# Reshaping a nanobody against a Ycf48/Hcf136-like protein

A tryptophan, set between an aspartate and a glycine in a polar loop, is the landmark of this binding site. The target is a photosystem II assembly factor Ycf48/Hcf136-like domain-containing protein from Phyllobacteriaceae, possibly just one domain of it. All structures and outcomes here were predicted, with no binding measurements behind them.

Target sequence: MTVSLADPKVVYGAYGVLQMSRDAGKSWSEVGPLPDNLIDMAASANDAKTIYAATEMGLAVSKDEGRTWETILDGAPVSFVEVTGDGTAYAFVLGRGFVRFREDQPTPDTVSNDWGNRIPLHLAVDPTNAKRMFVATHKGDILVSADGGIKWTVLGG

Starting nanobody: QVQLQESGGGLVQAGGSLKLSCTASGLNSDVLALGWFRQIARKKREFVASILLLYPFTNYLDSVKGRFIISRDDAKNTLYLQMNSLKPEDTAVYYCAAKTDTIGLTDPDYFAYWGQGTQVTVSS

Here is the predicted structure of the unmutated complex.
């Protein structure tokens, strides 16, 4: 599930099909099929109709509540997608690394590629300090960055 | 330690089929993918196919796509390469390999463990 940052009453959910609420989860309607092999979703900070999908084949965006999808990246799995309130999107692309883009110019830049054997599956960004970030990896460890995702260290390690 | 052992190579006529096997031992959470490479004498090892362990994502060399099928049997810790519609240019030593780095999905420099190889010869 992901809540629109542009309109917090708008919620998107994946349960067999793409579902949408316009009343903060009180009622739901089907809006269309899910993208194939969906891994993660994130709602836009700028537009309640816009959602991103991380899939086993790449990263895509819908600007019409999931009715049609445009490719941002293809050719590799994307393990997560996260959007922050300032309109910055983050993702991890296997074979490439941790990437970032602005929603108004969705051309991802590689922020870091020195991940060794760790695949981040979830990202949390400190809402009061966008350079402070945390990921949980597939190995079960937590990494922290103090510089916006350029360098990462193992928390508690 | 990760150890890989190939089998199933041999001589086959063009248009025929062959199934390679790779038994893997010592796999751990550091291993992200398993794959097949091939080497013609005095050339660099060429990527053939790979399968990720975390996602059901497979990748193929363009010239084998649709003819070769990579698969795994987790219960037997075995990687397979089904090779169909074989051509003389498929003749090579085939290697099983294991990847421990998130970068370079098809680059042999980013695969850390290798088997000894098995010869496949396709006669015209």

Numbering runs sequentially along each chain, without an antibody scheme. Every substitution was made in the template, meaning the best binder so far.

## Round 1: D101S

The binder's D101, in CDR3, rested against target G116. With D101S in place, the binder was predicted to match the template, which stayed unchanged. Serine only grazed G116, and binder I103 lost contact with target N113. The acidic group seemed dispensable.

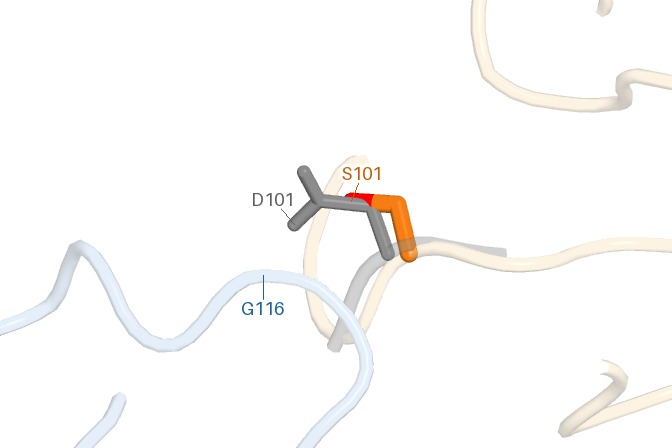
D101S near target G116, with the old side chain in gray, the new one in orange and target residues in blue. The close-ups each come from a single predicted structure, whose polar contacts are dashed; some don't hold up in repeat predictions, and the text doesn't count them.

## Round 2: S29L

The binder's S29, in CDR1, only brushed target H138 and K139. On this prediction, S29L made binding stronger, and it entered the template. Leucine lay against K139, and a backbone-mediated hydrogen bond to H138 appeared. Its larger nonpolar surface probably suited lysine's hydrocarbon stem.

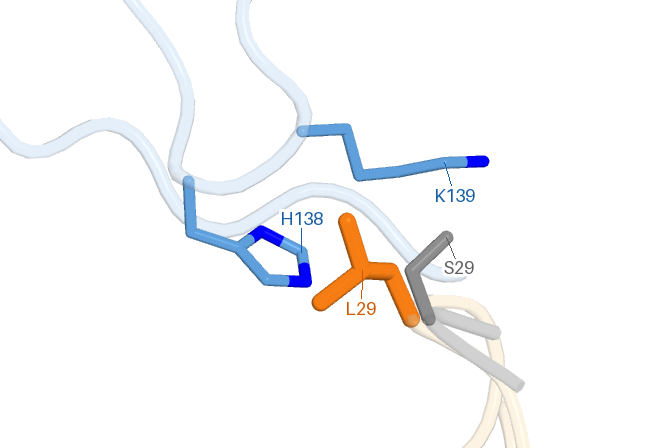
S29L beside target H138 and K139.

## Round 3: F57V

In CDR2, the binder's F57 spread across target M57, G75, A76 and P77. F57V gave a likely better binder and was carried forward. Valine kept only P77 of these and gained target E56, while binder I103 drew away from target G95. A compact side chain may have fitted more comfortably, though the contacts alone did not explain the gain.

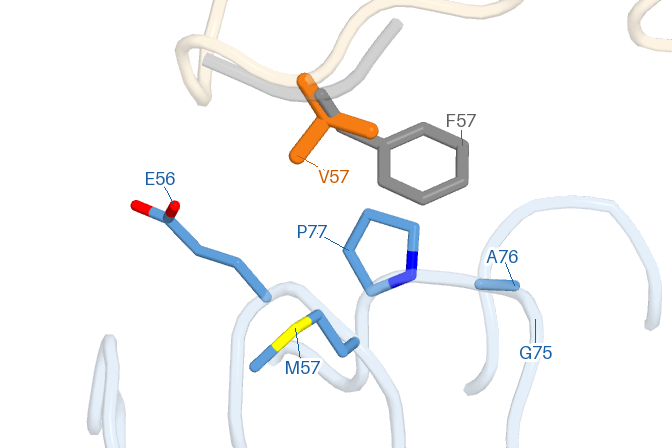
F57V among target E56, M57, G75, A76 and P77.

## Round 4: L52R

The binder's L52, in CDR2, leaned on target P77. With L52R, recognition of the target was expected to deteriorate sharply, so leucine stayed. The binder's placement was too uncertain to assign contacts. A long, positively charged side chain may have been hard to accommodate beside this nonpolar patch.

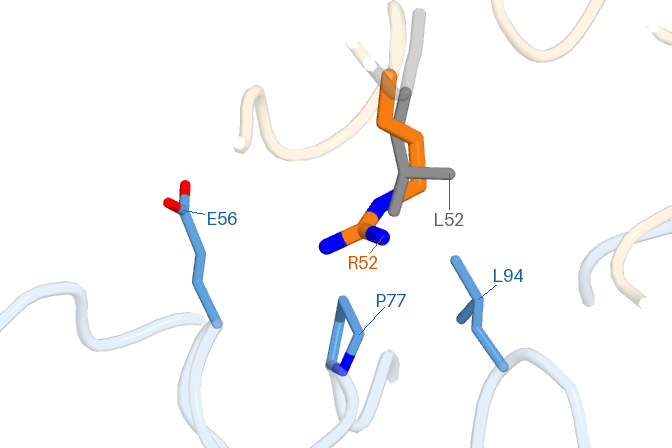
L52R near target E56, P77 and L94.

## Round 5: T100L

The binder's T100, in CDR3, made only glancing contact with target G116 and N117. Carrying T100L, the binder was predicted to underperform the template and was set aside. Leucine remained just as peripheral, although binder T102 gained a hydrogen bond to the G116 backbone. These contacts left the decline unexplained.

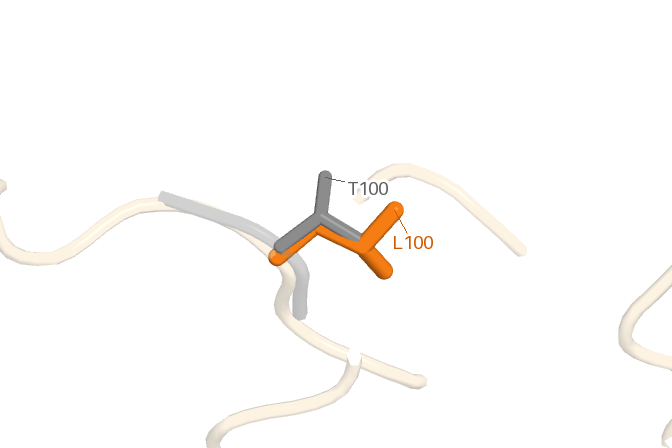
T100L, with no target residue close enough to be drawn.

## Round 6: T100H

Histidine next replaced the same binder threonine at the fringe of target G116 and N117. The prediction for T100H was weaker binding, and threonine was retained. The contacts mirrored those with leucine, including the added T102 bond. Since both larger residues fared worse, the small, branched threonine may have helped shape CDR3.

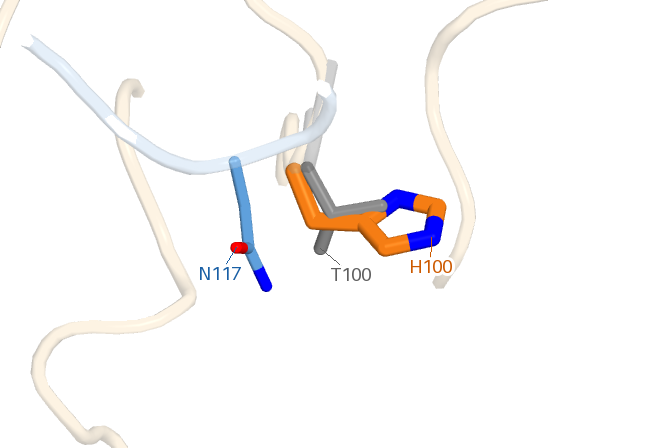
T100H near target N117.

## Round 7: I103R

By now the binder's I103, in CDR3, only skimmed target G95, R96 and N113. I103R yielded a likely better binder, which became the template. Arginine lay along target N113 and D114 and formed a salt bridge with D114. Binder G104 also gained a backbone hydrogen bond with G95, and binder L105 met target L94. Reaching the acidic residue plausibly anchored the loop.

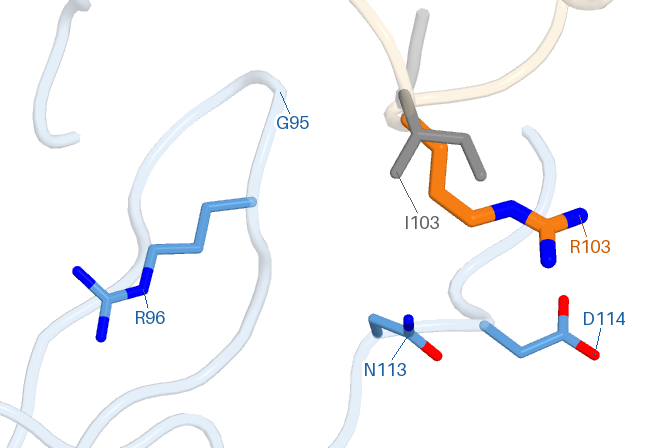
I103R among target G95, R96, N113 and D114.

## Round 8: L105I

The binder's L105, in CDR3, covered target L94 and G95. Under L105I, recognition was expected to continue about unaltered, and the template stood. Isoleucine kept G95 but lost L94, and binder G104 lost its bond to G95. Binder L29 meanwhile settled against target H138, perhaps offsetting those losses.

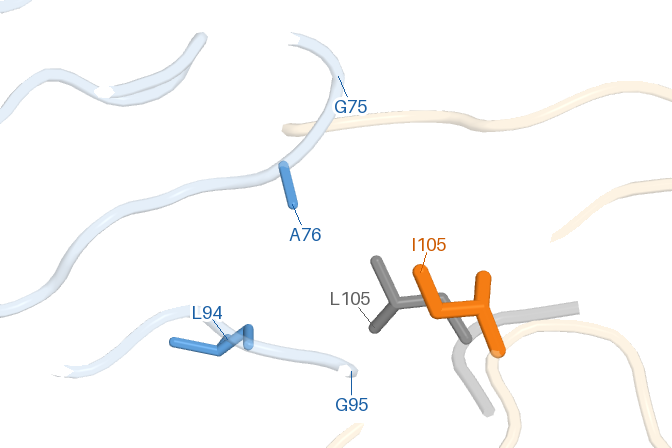
L105I near target G75, A76, L94 and G95.

## Round 9: L52D

Aspartate was tried in place of the binder's L52, still resting on target P77. With L52D in place, the modelled binder roughly equalled the template and was not adopted. Aspartate only grazed target L94, while binder L29 gained contact with target H138 and binder T102 with target W115. Leucine was apparently replaceable, suggesting that arginine's problem had been its length or positive charge.

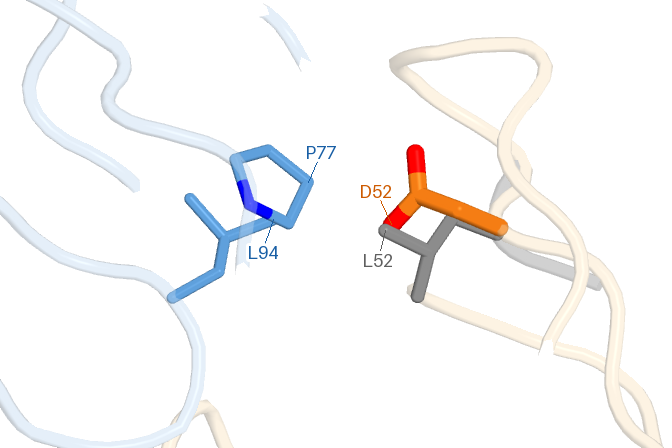
L52D near target P77 and L94.

## Round 10: D30G

In CDR1, the binder's D30 lay against target N117, hydrogen-bonded to it and formed a salt bridge with target K139. On this prediction, D30G weakened binding, so aspartate stayed. Glycine scarcely reached N117. Binder L29 lost its hold on target H138 and K139, and binder L32 left target I119, although binder L105 gained target A76. The carboxylate had probably steadied much of CDR1.

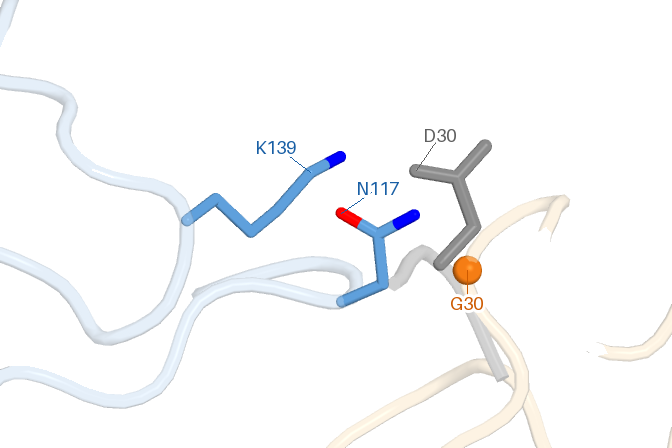
D30G beside target N117 and K139.

## Round 11: T102L

The binder's T102, in CDR3, touched target F92 and made backbone hydrogen bonds with target G95 and G116. T102L produced a likely poorer binder and was dropped. Leucine kept F92 and the G116 bond and added target I119, but both it and binder G104 lost their bonds to G95. Binder R103 also left target N113, and binder L105 left target L94. The extra bulk seemed to push the loop out of register.

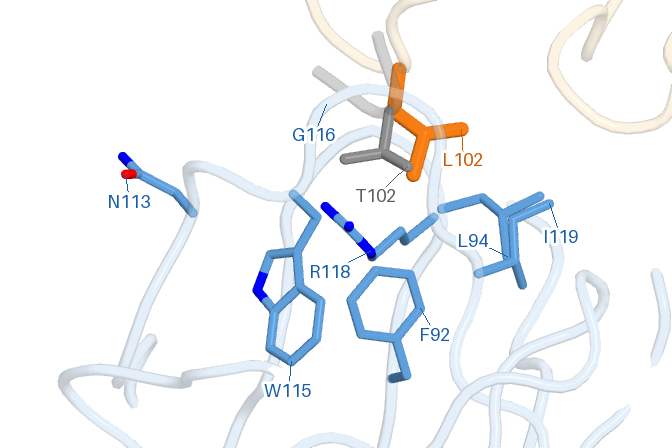
T102L among target F92, L94, N113, W115, G116, R118 and I119.

## Round 12: D101Q

The binder's D101 still touched target G116 and now lay near the like-charged target D114. With D101Q, recognition was expected to deteriorate, and the template was kept. Glutamine removed the like charge but only brushed G116. Binder R103 lost its salt bridge, binder T102 left target F92, and binder L54 left target H138. Because serine had been tolerated in an earlier template, length probably mattered more than charge.

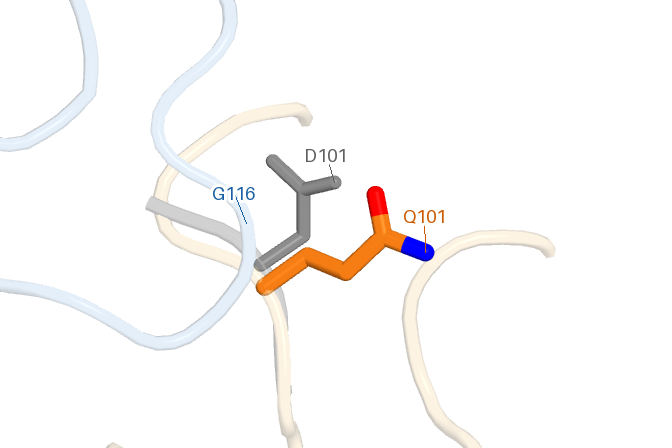
D101Q near target G116.

## Round 13: Y55L

The binder's Y55, in CDR2, nestled among target I39, E56, P77, S79 and L94. Bearing Y55L, the binder was predicted to fall short of the template, so tyrosine remained. Leucine held only I39, and binder P56 lost target E56. New contacts from binder L52 to target L94 and binder L105 to target A76 apparently could not replace the broad aromatic ring.

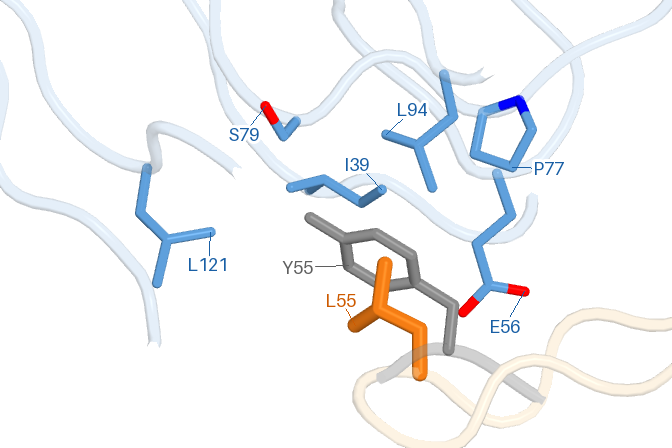
Y55L among target I39, E56, P77, S79, L94 and L121.

## Round 14: R103S

The binder's R103 ran along target N113 and paired with target D114. The computed effect of R103S was weaker binding, and arginine stayed. Serine hardly reached N113, the salt bridge vanished, and binder G104 lost its bond to target G95, though binder L32 gained target H138. As with isoleucine, a shorter, uncharged residue seemed unable to secure the loop.

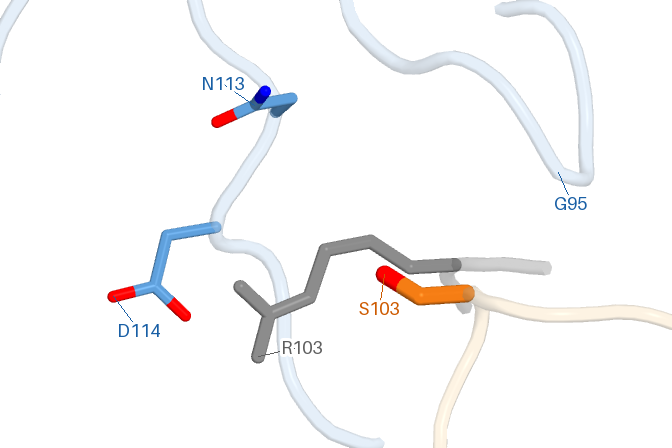
R103S near target G95, N113 and D114.

## Round 15: L32Y

In CDR1, the binder's L32 sat against target N117 and I119. L32Y gave a likely far poorer binder and was not kept. Tyrosine retained I119 but traded N117 for target L94, and binder T102 lost target F92. The ring may have crowded the space CDR3 needed, though these modest shifts did not fully explain so large a decline.

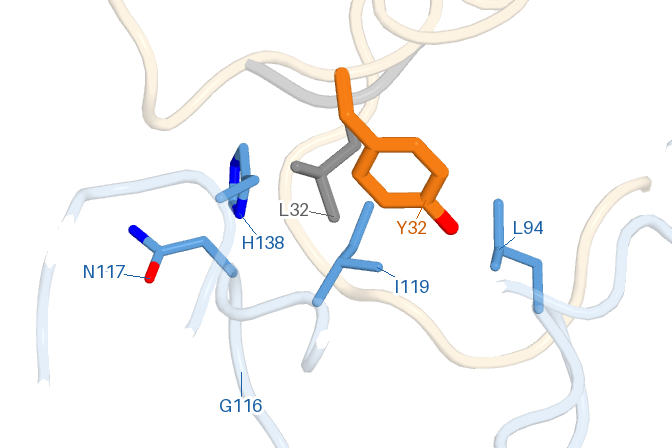
L32Y among target L94, G116, N117, I119 and H138.

## The resulting design

The best design combined S29L, F57V and I103R. It was predicted to bind far better than the starting nanobody, with a confidently modelled interface.

Final sequence: QVQLQESGGGLVQAGGSLKLSCTASGLNLDVLALGWFRQIARKKREFVASILLLYPVTNYLDSVKGRFIISRDDAKNTLYLQMNSLKPEDTAVYYCAAKTDTRGLTDPDYFAYWGQGTQVTVSS

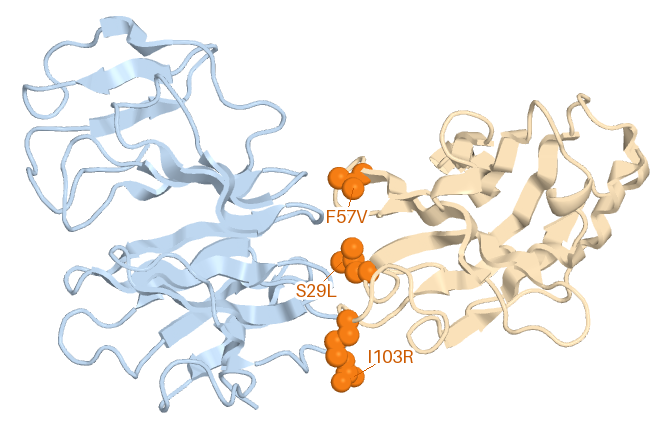
The whole final complex, with the target in pale blue, the binder in pale orange and side chains that differ from the start as orange spheres.

## What this target wants from a binder

The predictions favored charge pairing on both sides of the target's tryptophan loop, with binder R103 reaching target D114 and binder D30 engaging target N117 and K139. They also favored a broad aromatic at binder 55, spanning target I39, P77 and L94, and a small threonine at binder 102, where CDR3 bonded to the backbones of target G95 and G116.

Around these anchors, leucine suited binder positions 29 and 32, and compact valine suited 57. There was some latitude in the binder: aspartate at 52, serine at 101 and isoleucine at 105 were each about neutral.

The predictions argued most strongly against arginine at binder 52 and tyrosine at 32. They also disfavored larger side chains at binder 100, 101 and 102, and shorter ones at 30, 55 and 103.